# Reading a nanobody interface, one swap at a time

The surface this nanobody covers spans strands, loops and short helices, with hydrophobic patches set among mostly acidic side chains. It belongs to our target, a photosynthetic reaction centre cytoplasmic domain-containing protein from Methanobrevibacter.

Target sequence: MRIKEDLINKEVLDGGAELIGKVVDVVMDKDTFEVTDLVIKKTGIADQIKAGGENVVPSELVKVIGDKILLKSDDDI

Starting nanobody: QVQLQESGGGLVQPGGSLRLSCAASGFKFSYTQMSWVRQAPGEGREWVSSISAYGGVIYYDDSVKGRFTIARDNVKNTLYLLMDSLKSDDTAVYYCTTESFKQKGGGTTAVWGQGTQVTVSS

Structure prediction before any mutation:
Amino acid sequence: MRIKEDLINKEVLDGGAELIGKVVDVVMDKDTFEVTDLVIKKTGIADQIKAGGENVVPSELVKVIGDKILLKSDDDI
Amino acid sequence: QVQLQESGGGLVQPGGSLRLSCAASGFKFSYTQMSWVRQAPGEGREWVSSISAYGGVIYYDDSVKGRFTIARDNVKNTLYLLMDSLKSDDTAVYYCTTESFKQKGGGTTAVWGQGTQVTVSS
């Protein structure tokens, strides 16, 4: 899969299928070249108590990458 | 049940230092972005700093950049805020907070501690 074409701007749903935002960036370990996190920006961001509306989520919490990204629930981990 | 307990606040003189701690329980701390937020009397809550689950991404408000350091210990489930070069403007109740992604049946929720008072007075 290709990061820009297959991940960037993809909508992210939490374990309860709530839309939490879109992928705007990835974090990669420079030594292993593994993607370690997704950087998610909330759609329609207005929450002033979060760091510019970005949420950095470990890639291990991804359950499915399809038309949208589904994150694991408490039952999955 | 998610619980956050802040500690380490106190009275210090301008230019002083404090180390705040936040003990976390009841959720997967090591998977969760954590933040510090503060509130001075009669004012709204002000975001201070955030740190990603693995600690690789760190954000600071411009007003604290270079003076405050956020850190976490995922073995001890503890969040830290090291505050140096404190100013009177830093006087506030400091809260740790998180968003949970691990809810049955939907939604993210913010969770807050009870706060710890930091007072910087000349």

Every structure and every change in binding here comes from computation, not measurement. Residues are numbered sequentially along each chain, without an antibody numbering scheme. Each round makes one swap in the binder and compares it with the template, the best design so far.

## Round 1: G106->S

With G106->S in CDR3, is modelled binding tightened or loosened?

Prediction: Greatly loosened, by the look of it. The glycine only grazes target D14 and E18, yet the serine variant has no reliable placement. Perhaps the loop needs glycine's backbone freedom.

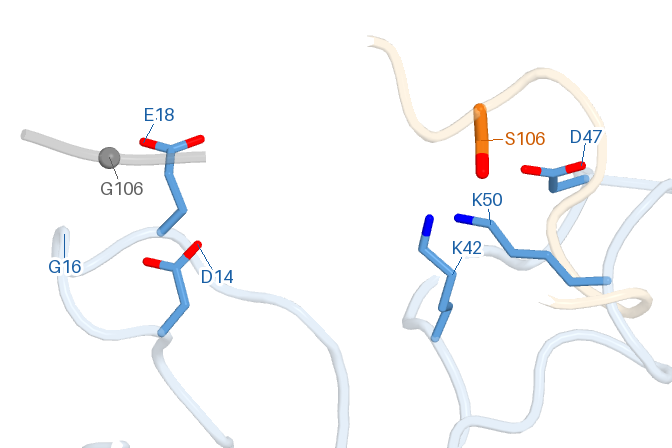
G106->S laid onto the template's pose near target D14, G16 and E18, with the old side chain gray, the new one orange and target residues blue. Throughout, dashed lines are the polar contacts of just the one model drawn; only those that persist from model to model count as bonds in the text.

## Round 2: K102->G

Would K102->G in CDR3 make a stronger or a weaker candidate?

Prediction: Much weaker, it seems. The lysine has no steady target partner, so lost contacts cannot explain why the variant's pose becomes uncertain. Glycine may leave the loop too flexible.

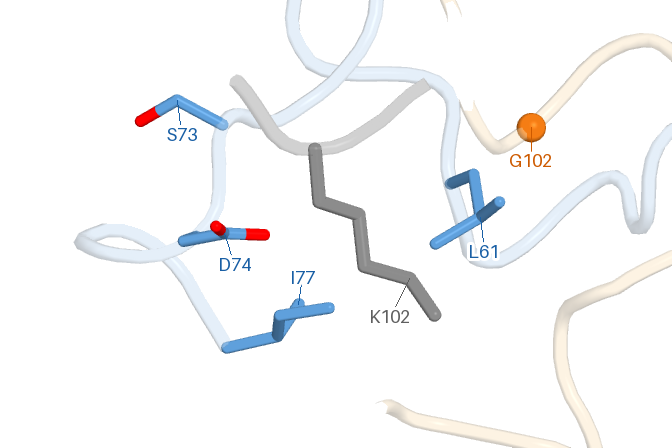
K102->G overlaid on the template's pose, beside target L61, S73, D74 and I77.

## Round 3: V57->M

V57->M in CDR2 would impair recognition of the target. True?

Prediction: True, and severely. Valine rests against target V27 and V56, whereas methionine yields no convincing complex. Both are hydrophobic, so the longer side chain probably lacks room.

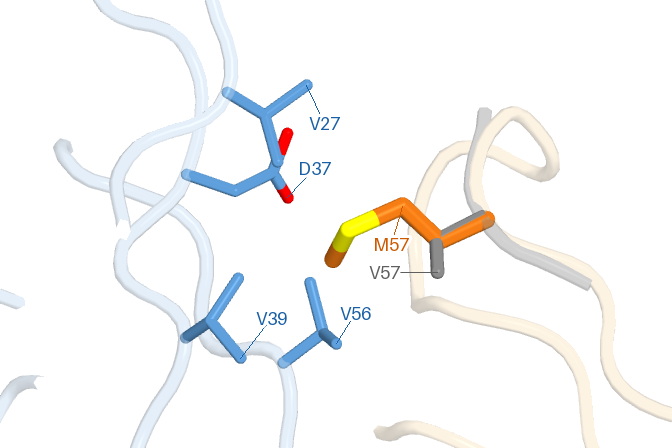
V57->M overlaid on the template's pose, beside target V27 and V56.

## Round 4: K102->L

Can you say whether K102->L raises predicted binding?

Prediction: It does, and the swap joins the template. Where lysine held no steady contact, leucine settles against target L61, S73, D74 and I77, plausibly burying hydrophobic surface. Elsewhere, binder K28 gains a salt bridge to target D74, and binder Y31 now leans on target E60.

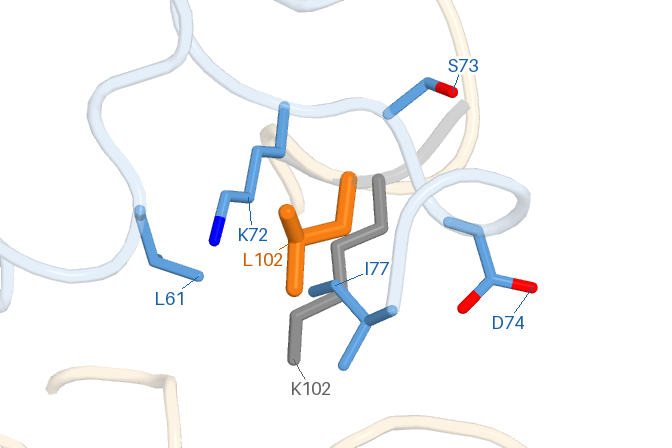
K102->L with target L61, S73, D74 and I77.

## Round 5: G105->N

A colleague expects G105->N in CDR3 to weaken binding. Do you agree?

Prediction: Binding is comparable, so glycine stays. It has no lasting contact, while asparagine brushes target G16. New hydrogen bonds join binder E99 to target N55 and the backbones of binder G106 and target G16, without evident benefit.

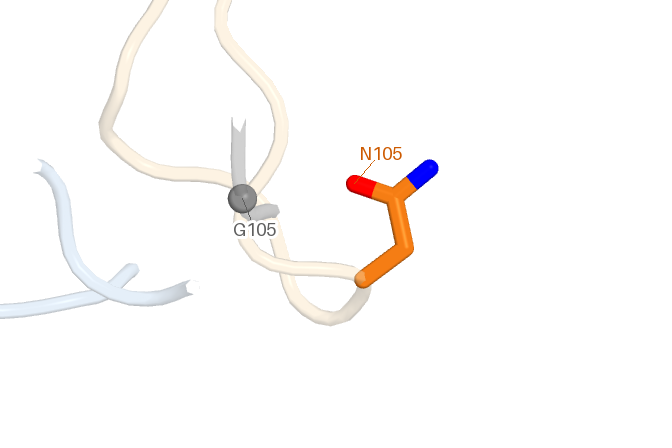
G105->N with the old binder laid onto the new pose and no target residue close enough to draw.

## Round 6: F101->S

A quick check on F101->S in CDR3: gain, loss or wash?

Prediction: A large loss. The phenyl ring lies against target I20 and N55, and with serine the binder cannot be placed confidently. A small polar group presumably cannot replace that broad nonpolar surface.

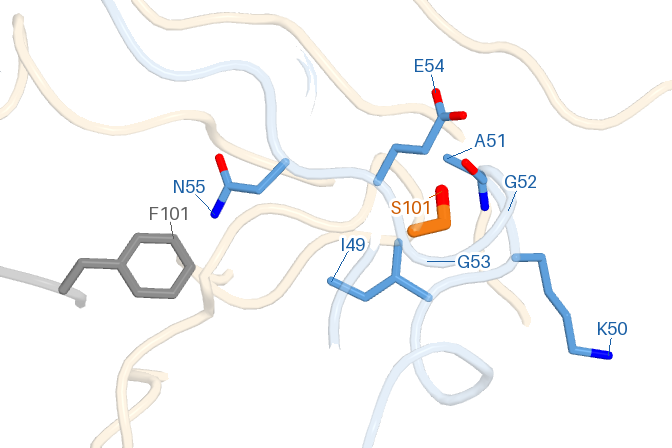
F101->S overlaid on the template's pose, with target I49, K50, E54 and N55.

## Round 7: Y31->G

Should we expect Y31->G in CDR1 to tighten or loosen binding?

Prediction: Loosen it sharply. Tyrosine hydrogen-bonds to target E60 and packs against E60, L61 and I77. Glycine has no side chain for either job, which may be why no dependable pose emerges.

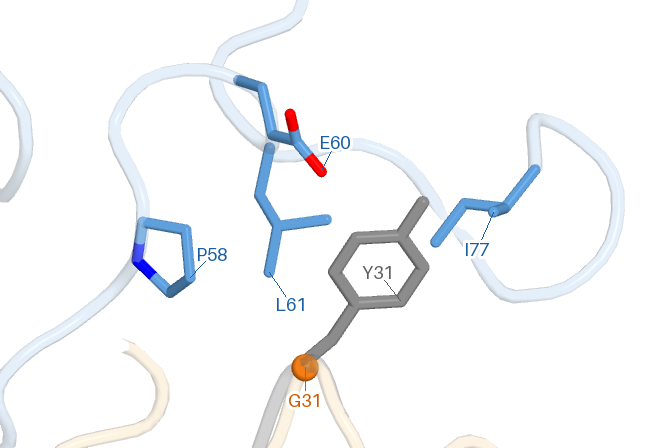
Y31->G overlaid on the template's pose, beside target E60, L61 and I77.

## Round 8: A53->D

Is the candidate stronger or weaker with A53->D in CDR2?

Prediction: Far weaker. Alanine's methyl group touches target P58, while aspartate leaves the complex in doubt. A larger, charged group is probably costly to bury against a proline ring.

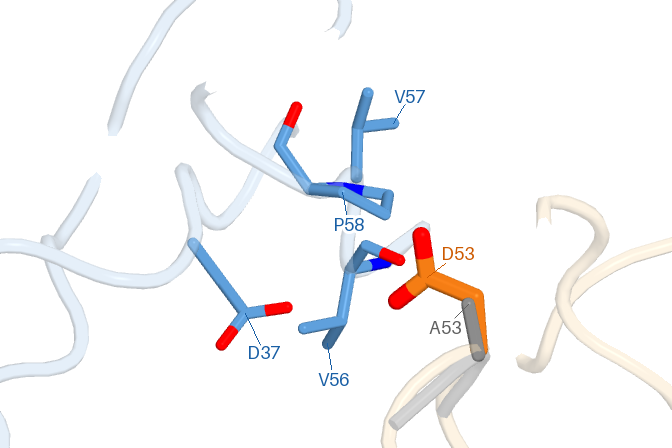
A53->D overlaid on the template's pose, near target D37 and P58.

## Round 9: S52->P

True or false: would S52->P in CDR2 impair recognition?

Prediction: True, recognition suffers badly. Serine sits against target V56, and the proline variant finds no trustworthy fit. Proline adds bulk and restricts the backbone, either of which could distort the loop.

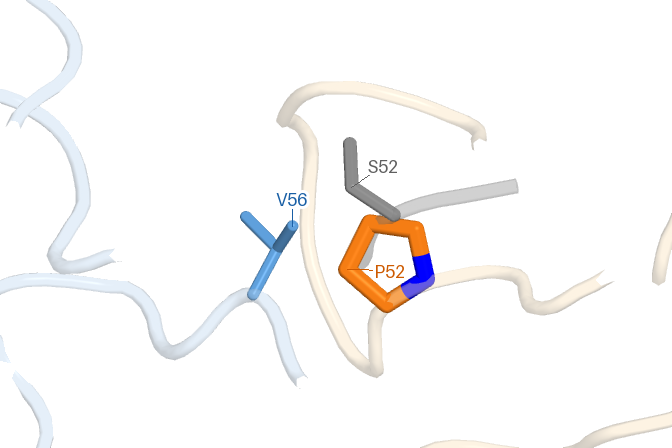
S52->P beside target V56.

## Round 10: G56->N

Does G56->N in CDR2 raise computed binding?

Prediction: It does, and we carry the swap forward. Glycine makes no consistent contact, whereas asparagine hydrogen-bonds to target D37. An amide donor suits that carboxylate, and the added bond likely explains the gain.

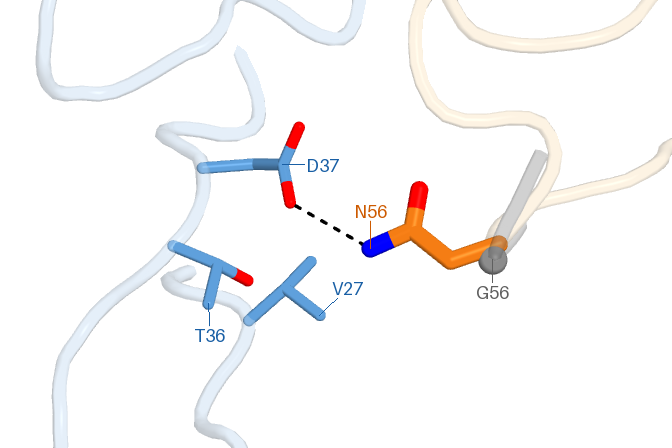
G56->N with target V27, T36 and D37.

## Round 11: S100->Y

My colleague predicts poorer binding with S100->Y in CDR3. What is your opinion?

Prediction: It binds more strongly and becomes the template. Serine has no regular partner, but tyrosine reaches target D74 with a hydrogen bond. The longer reach seems to outweigh binder L102 losing its packing against that same aspartate.

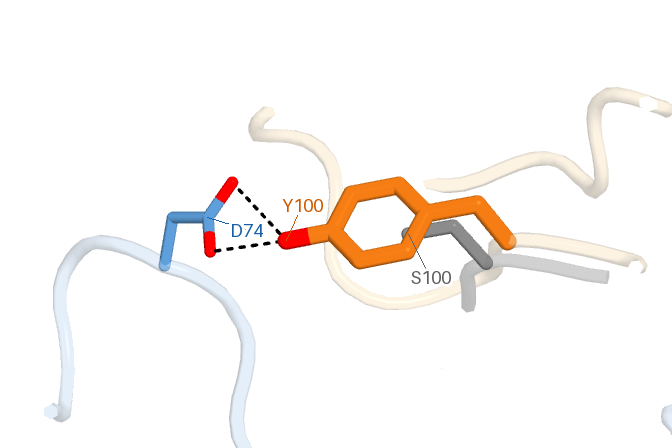
S100->Y beside target D74.

## Round 12: L102->I

Gain, loss or wash for L102->I?

Prediction: A loss. Both isomers touch target L61 and form a backbone hydrogen bond with target D74, but binder framework residue W112 loses contact with target I49. Branching nearer the backbone may shift how the binder sits.

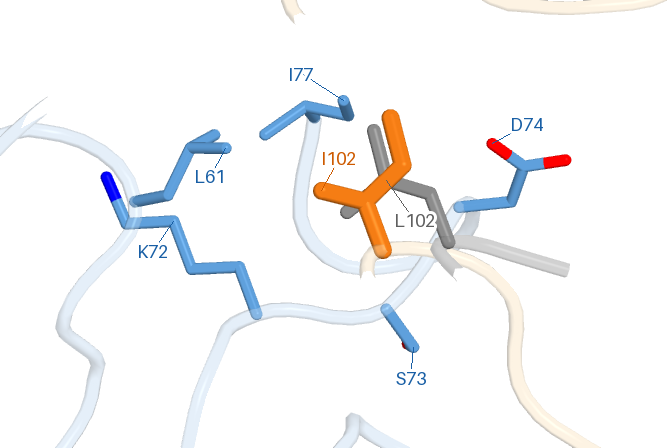
L102->I with target L61, D74 and I77.

## Round 13: A53->V

With A53->V, is the modelled grip tighter or looser?

Prediction: Looser, apparently. Valine meets target P58 just as alanine does, so the contacts offer no explanation. Together with the aspartate result, this suggests a space sized for a small residue.

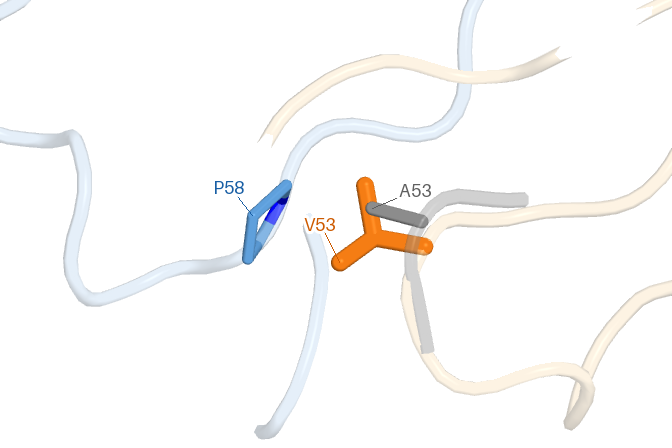
A53->V beside target P58.

## Round 14: Y54->R

Would Y54->R in CDR2 give a stronger or a weaker candidate?

Prediction: Neither; it seems equivalent, and tyrosine stays. Tyrosine covers target T36, D37 and P58 and hydrogen-bonds to target E60. Arginine forms salt bridges with target D37 and E60 and bonds to the target backbone at T36. However, it gives up target P58, and binder W112 loses target I49, so gains and losses may cancel.

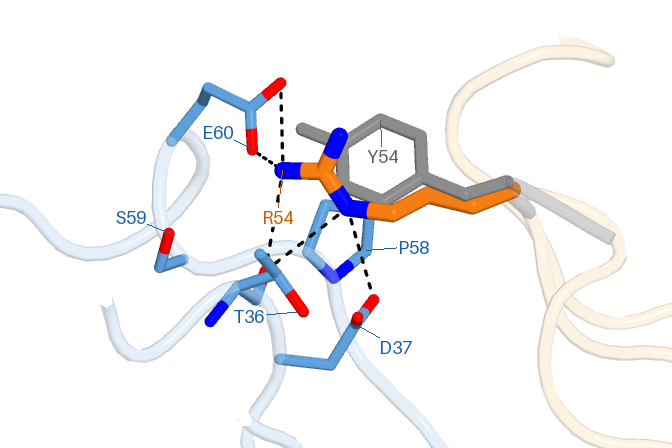
Y54->R with target T36, D37, P58 and E60.

## Round 15: V57->L

Suppose I claim that V57->L would impair recognition. True?

Prediction: True. Leucine keeps valine's contacts with target V27 and V56, but binder Y59 loses its hydrogen bond to target E54. As with methionine, extra length may crowd the site.

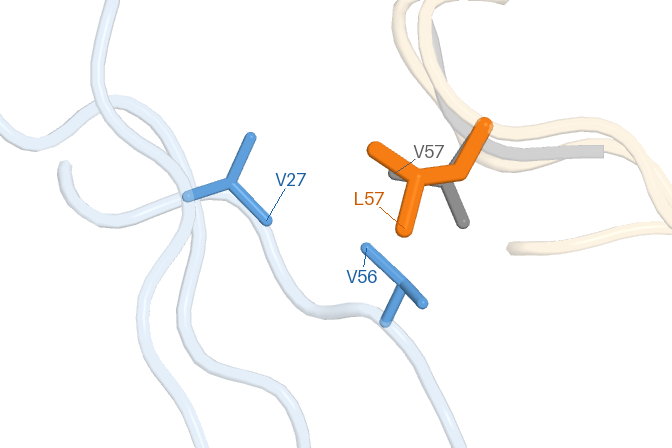
V57->L with target V27 and V56.

## Round 16: L102->H

Would you expect L102->H to raise binding?

Prediction: It doesn't; it lowers it greatly. Histidine retains leucine's contact with target L61 and backbone bond to target D74, and adds packing against the latter. The contacts don't explain the drop, though a flat, polar ring may suit this patch poorly.

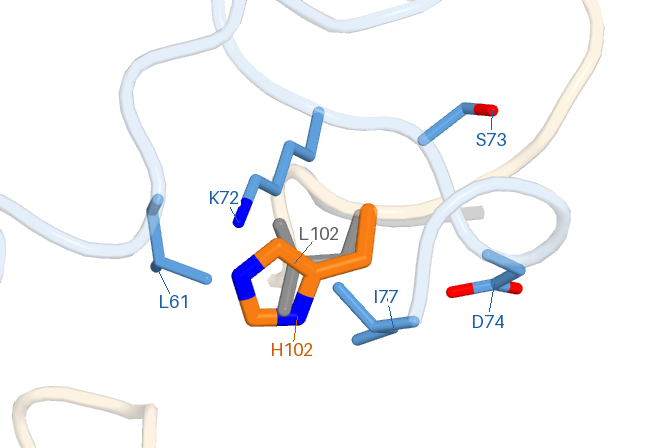
L102->H with target L61, D74 and I77.

## Round 17: S52->Y

Is my colleague justified in expecting poorer binding from S52->Y?

Prediction: Yes, much poorer. Tyrosine keeps serine's contact with target V56 and adds target V27. But binder Q33 trades its hydrogen bonds to the target backbone at E54 and V56 for simple packing, and binder V57 loses target V56. The ring probably pushes its neighbours out of position.

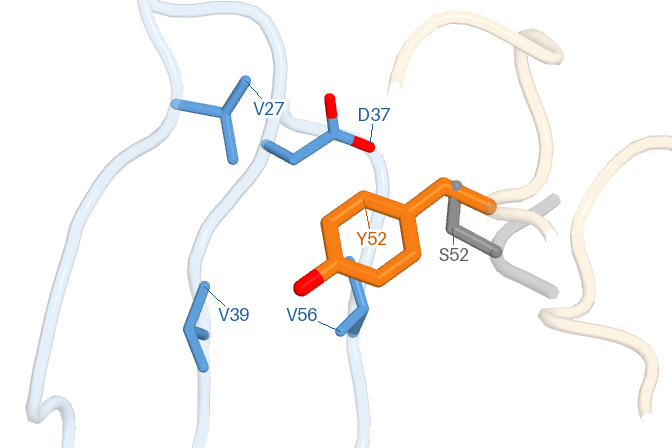
S52->Y with target V27, D37, V39 and V56.

## Round 18: Y31->E

Your quick call on Y31->E: gain, loss or wash?

Prediction: A heavy loss, with no credible pose. The swap removes the ring that meets target E60, L61 and I77, as glycine did. It also replaces a hydrogen-bond donor with a negative charge that target E60 would likely repel.

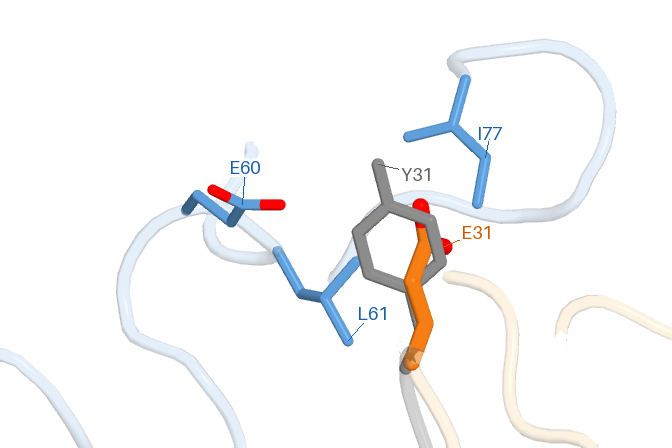
Y31->E overlaid on the template's pose, beside target E60, L61 and I77.

## Round 19: T108->F

Does T108->F in CDR3 tighten or loosen predicted binding?

Prediction: Seemingly neither, so threonine stays. It just skims target D14, while phenylalanine lies against target I20, K42 and N55. Binder E99 gains packing with target K42, but binder F101 and K104 lose theirs with target I20 and D75, respectively. The new ring may merely redistribute contact.

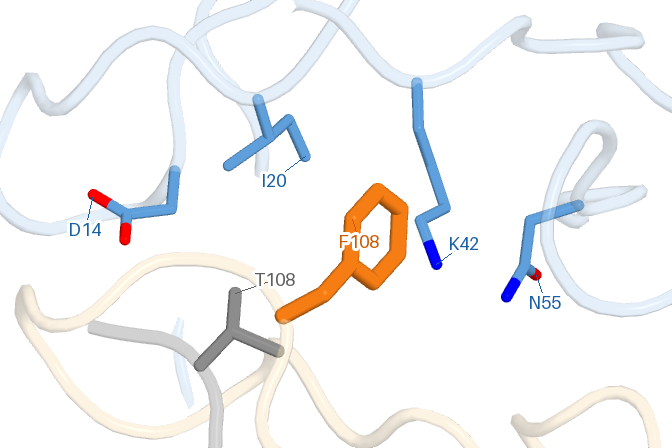
T108->F with target D14, I20, K42 and N55.

## What does this target want from a binder?

The best design carries K102->L, G56->N and S100->Y, and is predicted to bind far better than the start.

Final sequence: QVQLQESGGGLVQPGGSLRLSCAASGFKFSYTQMSWVRQAPGEGREWVSSISAYGNVIYYDDSVKGRFTIARDNVKNTLYLLMDSLKSDDTAVYYCTTEYFLQKGGGTTAVWGQGTQVTVSS

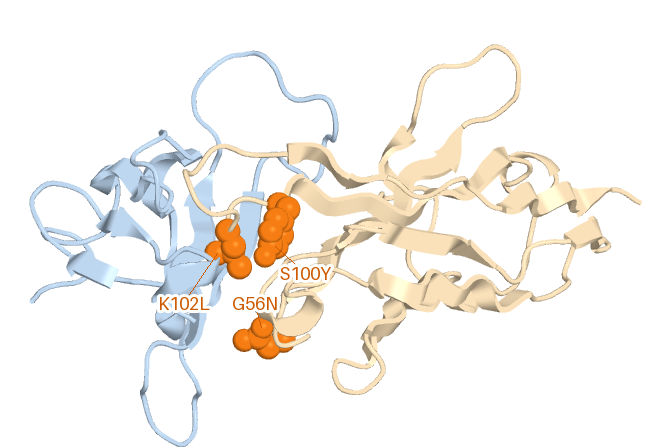
The final complex, with the target pale blue, the binder pale orange and the side chains changed by G56->N, S100->Y and K102->L as orange spheres.

The predictions favor aromatic rings at binder positions 31 and 101 and leucine at 102. All three meet target L61 in the final model, where binder F101 also covers target I20, V57 and L71. They also favor hydrogen-bond donors facing acids: binder N56 for target D37 and binder Y100 for target D74. At binder position 54, tyrosine and arginine serve about equally.

Near target V27, V56 and P58, the models prefer the binder's compact S52, A53 and V57, with binder Q33 free to bond to the target backbone. They argue against enlarging those three, putting acids at binder positions 31 or 53, or giving up binder G106 or L102. Extra contacts are no sure gain, especially when they cost existing ones.